# Supplementary Note: Residue Replacements in an Antibody Fv Modelled Against a DUF305 Domain-Containing Protein

A single tyrosine supplied the only aromatic side chain on the helices of the target site examined here. Around it lay a surface rich in glutamine, with patches of isoleucine, leucine, valine and methionine and a few lysines. The target was a DUF305 domain-containing protein from *Cylindrospermum* sp. FACHB-282, and the binder was an antibody Fv with one heavy and one light variable domain.

Target sequence: MHSGMMGMNVNIDSLKNAADFDKDFIRQMVPHHQSAVMMAQTVLKNATHPQIRHLAQAIIKSQTAEIQQMQQWYQTWS

Starting Fv, heavy chain then light chain: VH: QVQLQQSGPEVVKPGASVKMSCKASGYTPPGYAMHWVRQKPGQGLDWIGYIVIGVDLSDYDEKFKGKATLTSDTSTSTAYMELSSLRSEDTAVYYCARGPLFYTPYGYLDYWGQGTLVTVSS VL: DIVMTQSPDSLAVSLGERVTMNCKSSQSLLIKLYEKNSLAWYQQKPGQSPKLLIYWASTRASGVPDRFSGSGSGTDFTLTISSVQAEDVAVYYCQQDFNGITFGGGTKLEIK

Residues were numbered sequentially along each chain as shown, not by an antibody scheme. No binding was measured: structures and effects alike came from a structure prediction model.

In the starting model, the light chain covered the tyrosine, Tyr74, mainly through Lys32 and Leu33 of CDR-L1. The heavy chain lay across the target's glutamines and Lys61. Each mutant below was compared with the reference, meaning the best design up to that point.

## Leucine in place of heavy Gly54

This CDR-H2 replacement ranked worse than the reference, which was kept. Gly54 made a backbone hydrogen bond to target Gln57, and Leu54 retained it while also packing against target Gln41 and Leu44. The added contact was therefore no advantage in the calculation, possibly because the site had little room for a bulky side chain.

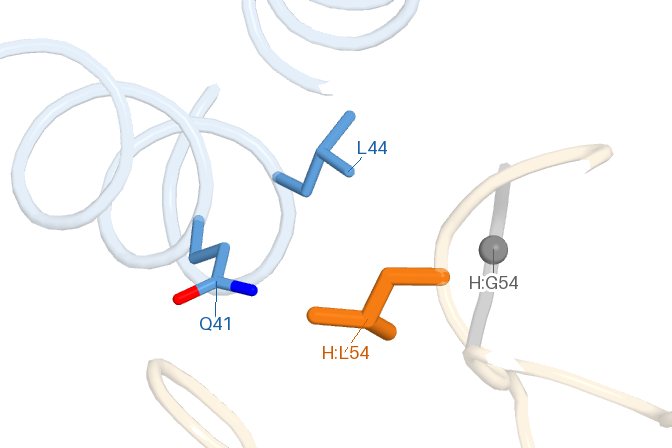
Leucine (orange) in place of heavy Gly54 (gray), with target Gln41 and Leu44 in blue. Throughout, dashed lines are the polar contacts of just the one model drawn; some don't hold up in repeat predictions, and the text doesn't count them.

## Lysine in place of heavy Tyr103

The calculation favored this CDR-H3 mutant, which became the reference. Tyr103 had only grazed target Gln34 and Ile67, and Lys103 made no more than slight contact with Gln34. The clearer changes were next door: heavy Phe102 now packed on target Val37 and Met38, although its backbone hydrogen bond to Gln34 was lost, as was the packing of heavy Pro105 on Gln68. The better burial of a nonpolar ring may account for the predicted gain.

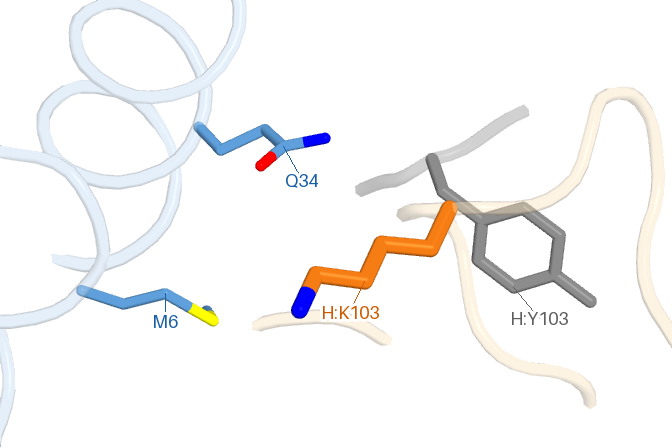
Lysine in place of heavy Tyr103, near target Met6 and Gln34.

## Leucine in place of heavy Phe102

This replacement was expected to make little difference, and the reference stood. Phe102 packed on target Gln34, Val37, Met38 and Ile67; Leu102 kept all but the Ile67 contact. Both side chains are large and nonpolar, which probably explains why one could stand in for the other.

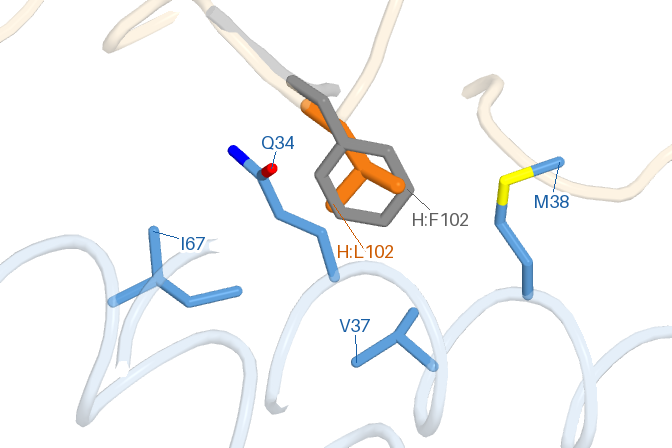
Leucine in place of heavy Phe102, with target Gln34, Val37, Met38 and Ile67.

## Isoleucine for heavy Pro30, aspartate for heavy Gly54, arginine for light Lys32 and lysine for light Leu33

The quadruple mutant ranked far worse, and the reference was retained. In the reference, Pro30 packed on target Met38, Gln41 and Thr42, and Gly54 made its backbone bond to Gln57. Light Lys32 packed on Tyr74 and Gln75 and hydrogen-bonded with Gln75, while Leu33 nestled among Ile26, Arg27, Val30, Gln71 and Tyr74. The model could not place the mutant reliably, so no new contacts can be read. A charged lysine in Leu33's largely nonpolar surroundings, close to Arg27, is one plausible problem, but the four effects cannot be separated.

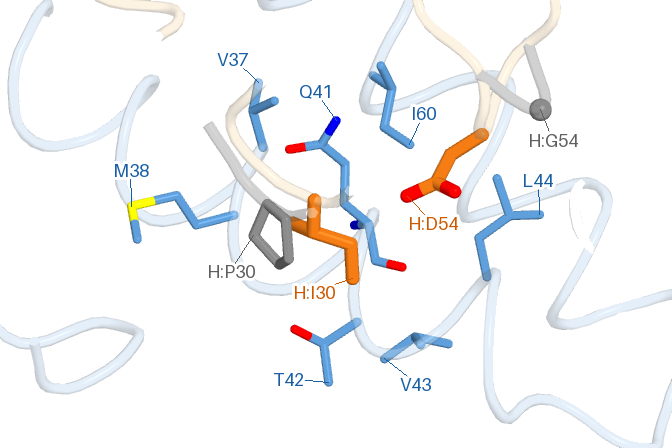
Isoleucine for heavy Pro30 and aspartate for heavy Gly54, laid onto the earlier pose, near target Met38, Gln41 and Leu44.

## Leucine in place of light Phe98

Virtually no change was predicted for this CDR-L3 mutant, and the reference carried on. Phe98 packed on target Gln75, and so did Leu98. An aromatic ring was apparently not essential here, where the neighbor was a polar glutamine.

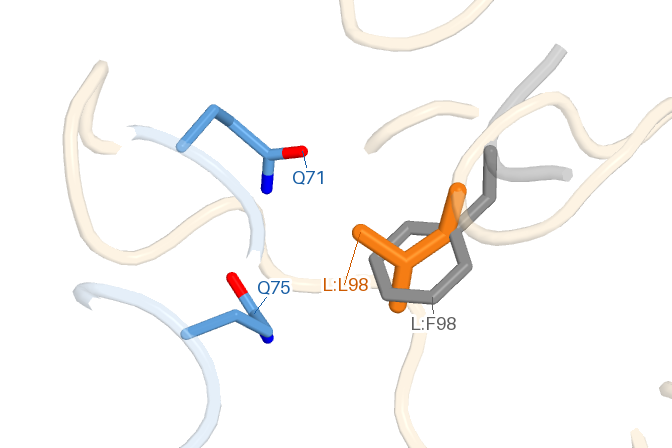
Leucine in place of light Phe98, with target Gln71 and Gln75.

## Glutamate in place of heavy Asp56

The mutant ranked level with the reference, which was left unchanged. Asp56 formed a salt bridge with target Lys61, whereas Glu56 made only slight contact with it. Both side chains carry a negative charge, so a general attraction to Lys61 may have persisted without the defined bridge.

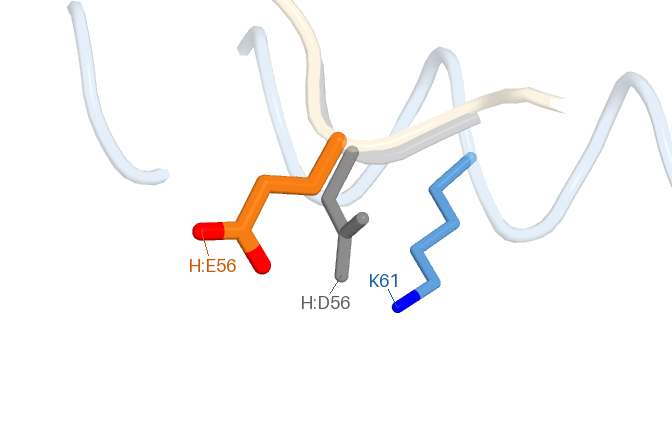
Glutamate in place of heavy Asp56, facing target Lys61.

## Phenylalanine for heavy Leu57, threonine for light Lys32, threonine for light Leu33 and leucine for light Phe98

Taken together, these replacements were strongly disfavored by the calculation, and the reference did not change. Previously, Leu57 packed on target Thr64, Lys32 held Tyr74 and Gln75, Leu33 filled the patch around Ile26, Val30 and Tyr74, and Phe98 rested on Gln75. No reliable placement emerged for the mutant. Leucine at light position 98 had been neutral alone, which turns attention to the other three; threonine, smaller and more polar than leucine, may have suited the nonpolar patch poorly.

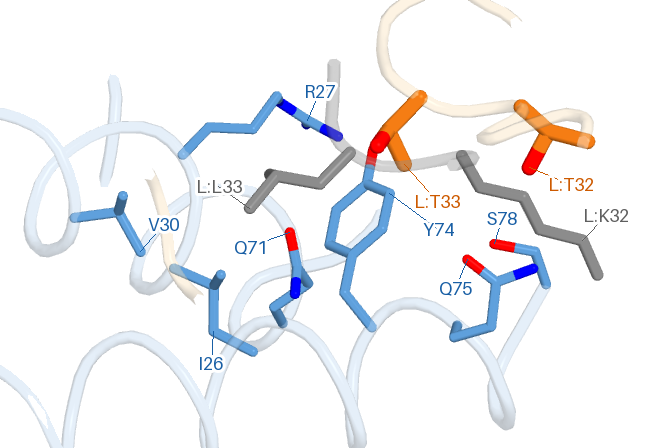
Threonine for light Lys32 and light Leu33, laid onto the earlier pose, near target Ile26, Val30, Tyr74 and Gln75.

## Arginine for heavy Pro30, serine for heavy Gly54, tyrosine for heavy Phe102 and phenylalanine for light Tyr34

This combination was expected to hurt badly, so the reference remained in place. It altered the Pro30 packing on target Met38, Gln41 and Thr42, the Gly54 backbone bond to Gln57, the Phe102 packing on Gln34, Val37, Met38 and Ile67, and a hydrogen bond from light Tyr34 to Gln34. Again the mutant had no dependable pose. Tyrosine would have brought a polar hydroxyl to the nonpolar neighbors of Phe102, a possible contributor that this mutant cannot isolate.

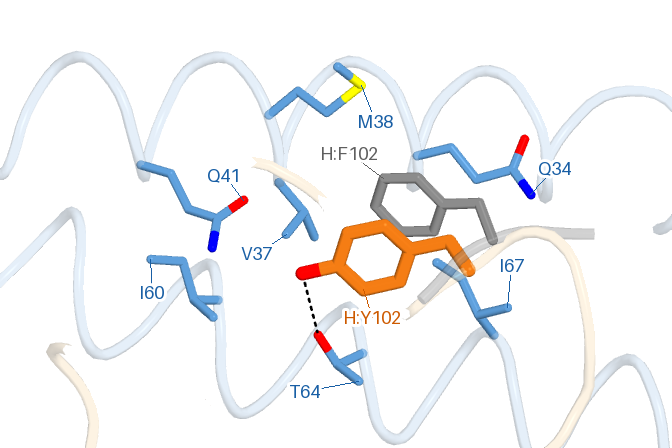
Tyrosine in place of heavy Phe102, with target Gln34, Val37, Met38 and Ile67.

## Isoleucine in place of light Tyr34

The modelled interaction became weaker, and the reference was kept. Tyr34 hydrogen-bonded to target Gln34, but Ile34 made no lasting contact with the target. Neighboring light Leu33 also lost its packing on Gln71. A nonpolar side chain cannot replace a hydrogen bond to glutamine, which probably explains at least part of the decline.

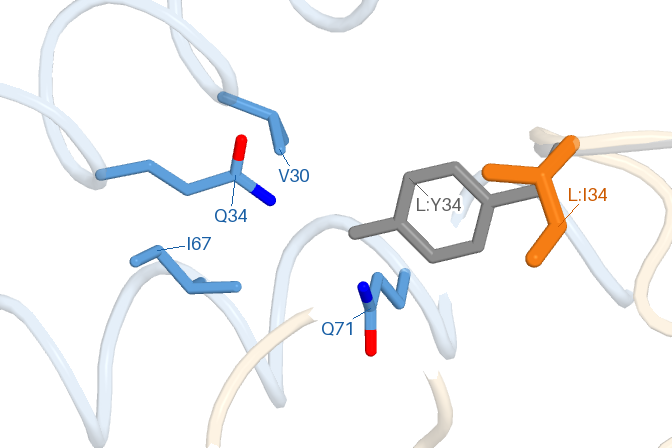
Isoleucine in place of light Tyr34, near target Val30, Gln34, Ile67 and Gln71.

## Methionine for heavy Gly99, serine for heavy Asp110, phenylalanine for light Ile31 and leucine for light Phe98

This mutant ranked better and became the new reference. Heavy positions 99 and 110 had no lasting target contact before or after. Light Phe31 packed on target Gln71 as Ile31 had, while Leu98 touched Gln75 only lightly. Elsewhere, backbone hydrogen bonds appeared from heavy Tyr32 to Gln41 and from heavy Lys103 to Gln34, and heavy Leu101 packed on Thr64. Against these, heavy Pro30 lost Gln41, and light Leu33 lost Ile26 and Gln71. The new contacts may underlie the predicted gain, but the data do not show which replacement produced them.

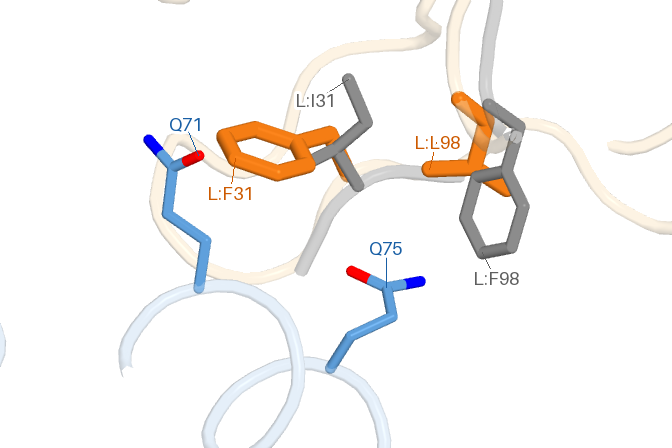
Phenylalanine for light Ile31 and leucine for light Phe98, with target Gln71 and Gln75.

## Serine in place of heavy Pro30

No clear effect was predicted, and the reference stayed as it was. Pro30 now packed only on target Met38. Ser30 kept that packing and added hydrogen bonds to the Met38 backbone and to Thr42. These bonds brought no predicted benefit, perhaps because a polar side chain gives up bonds to water when it binds.

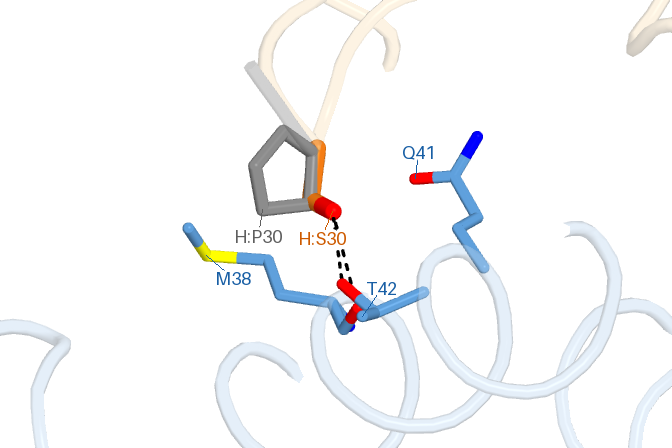
Serine in place of heavy Pro30, with target Met38, Gln41 and Thr42.

## Aspartate for heavy Thr28, threonine for heavy Val52, tryptophan for heavy Ile53 and alanine for heavy Gly54

The calculation disfavored this mutant, and the reference was preserved. Position 28 still only brushed target Lys45, Thr52 lost Val52's faint contacts with Gln41 and Ile60, and Trp53 just reached Leu44 and Lys45. Ala54 kept the backbone bond to Gln57. The notable loss was at the unchanged heavy Asp56, which gave up both its backbone hydrogen bond and its salt bridge to Lys61. Bulky tryptophan may have disturbed the loop, though the replacements were not tested apart.

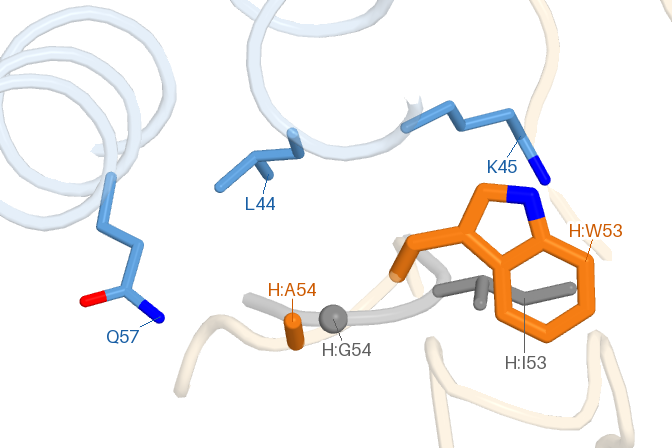
Tryptophan for heavy Ile53 and alanine for heavy Gly54, near target Leu44, Lys45 and Gln57.

## Tyrosine for heavy Phe102, alanine for heavy Lys103, leucine for light Phe31 and phenylalanine for light Tyr34

A much worse ranking followed, and the reference was not replaced. Tyr102 packed only on target Gln34, losing Val37, Met38 and Ile67. Ala103 lost the backbone bond to Gln34, Leu31 gave up Gln71, and light position 34 kept only faint contacts. The binder shifted on the target: heavy Pro29 and Pro30 moved onto Lys45, Pro30 also met Leu44, and contacts from Tyr32 to Gln41 and Leu101 to Thr64 disappeared. The lost nonpolar packing at position 102 is a likely factor, but not one shown in isolation.

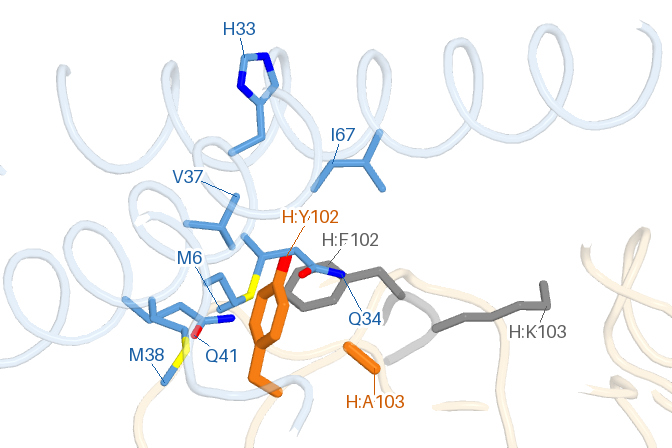
Tyrosine for heavy Phe102 and alanine for heavy Lys103, with the old binder laid onto the new pose, near target Gln34, Val37, Met38 and Ile67.

## Aspartate in place of heavy Pro30

This mutant was predicted to perform about as well as the reference, which was retained. Asp30 still packed on target Met38, reached Gln41, hydrogen-bonded to Thr42 and formed a salt bridge with Lys45. The opposite charges suited each other, yet the expected benefit was nil, perhaps because the cost of removing water from them offset the attraction.

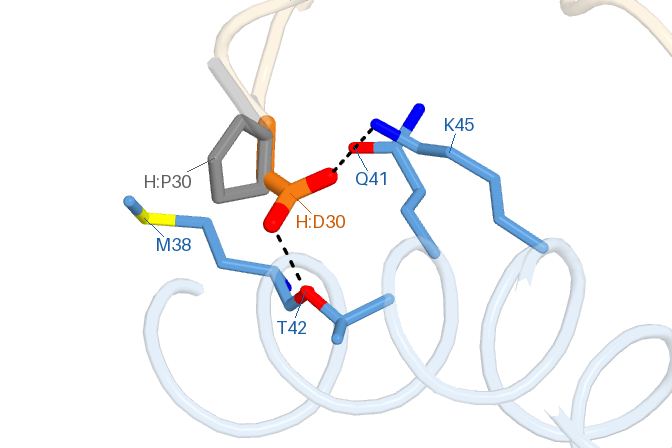
Aspartate in place of heavy Pro30, with target Met38, Gln41, Thr42 and Lys45.

## Tryptophan for heavy Thr28, glutamine for heavy Pro30, tyrosine for heavy Leu57 and asparagine for heavy Leu101

The four replacements were together expected to hurt severely, and the reference was held. Trp28 packed on target Leu44 and Lys45, Gln30 moved from Met38 to Leu44, and Tyr57 packed on Lys61, Thr64 and Ala65 while hydrogen-bonding to Gln68. Asn101, however, lost Leu101's packing on Thr64. The binder shifted, heavy Tyr32 exchanged its backbone bond to Gln41 for other contacts, and heavy Phe102 lost Gln34 and Met38. The larger side chains may have forced the shift, but no single cause can be assigned.

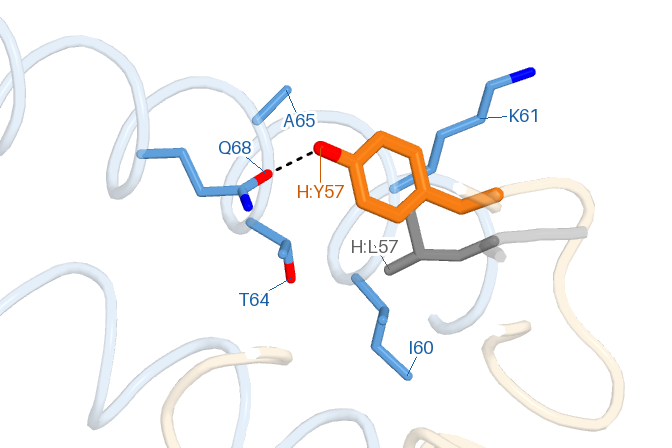
Tyrosine in place of heavy Leu57, with target Ile60, Lys61, Thr64, Ala65 and Gln68.

## Final design

The best design overall combined heavy Lys103, Met99 and Ser110 with light Phe31 and Leu98. It ranked far better than the starting Fv in the calculation, with moderate confidence in its modelled interface.

Final Fv, heavy chain then light chain: VH: QVQLQQSGPEVVKPGASVKMSCKASGYTPPGYAMHWVRQKPGQGLDWIGYIVIGVDLSDYDEKFKGKATLTSDTSTSTAYMELSSLRSEDTAVYYCARMPLFKTPYGYLSYWGQGTLVTVSS VL: DIVMTQSPDSLAVSLGERVTMNCKSSQSLLFKLYEKNSLAWYQQKPGQSPKLLIYWASTRASGVPDRFSGSGSGTDFTLTISSVQAEDVAVYYCQQDLNGITFGGGTKLEIK

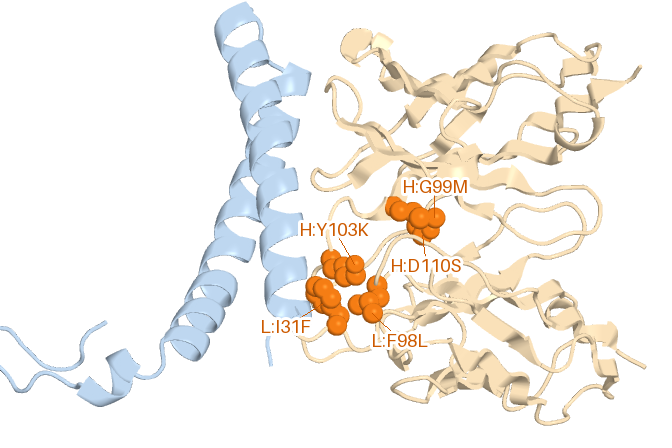
The whole final complex, target pale blue and binder pale orange, with side chains that differ from the start as orange spheres.

## What this target wants from a binder

The predictions favor a large nonpolar side chain at heavy position 102, against target Val37 and Met38. Phenylalanine and leucine ranked alike there, while tyrosine appeared only in poor combinations. At light position 33, leucine suited the patch formed by Val30, Tyr74 and the nonpolar part of Arg27; lysine and threonine also appeared only in failing groups, so their individual costs remain uncertain.

Heavy Gly54 is best left small: leucine alone ranked worse, even with the backbone bond to Gln57 intact. Light Tyr34 is worth keeping over isoleucine, probably for its polar reach toward Gln34. Heavy position 103 favored lysine over tyrosine, though its own side chain made little contact.

An acidic residue at heavy position 56 complements Lys61, and aspartate and glutamate ranked alike. Heavy position 30 accepted proline, serine or aspartate, and light position 98 accepted phenylalanine or leucine. Leucines at heavy positions 57 and 101 packed on Thr64, but their replacements were tested only in groups.

Above all, the predictions caution against counting contacts: added hydrogen bonds, salt bridges or bulk often brought no expected gain. They favor preserving the nonpolar core and the backbone bonds to Gln34, Gln41, Gln57 and Gln75, and avoiding bulky or polar changes that might shift the binder.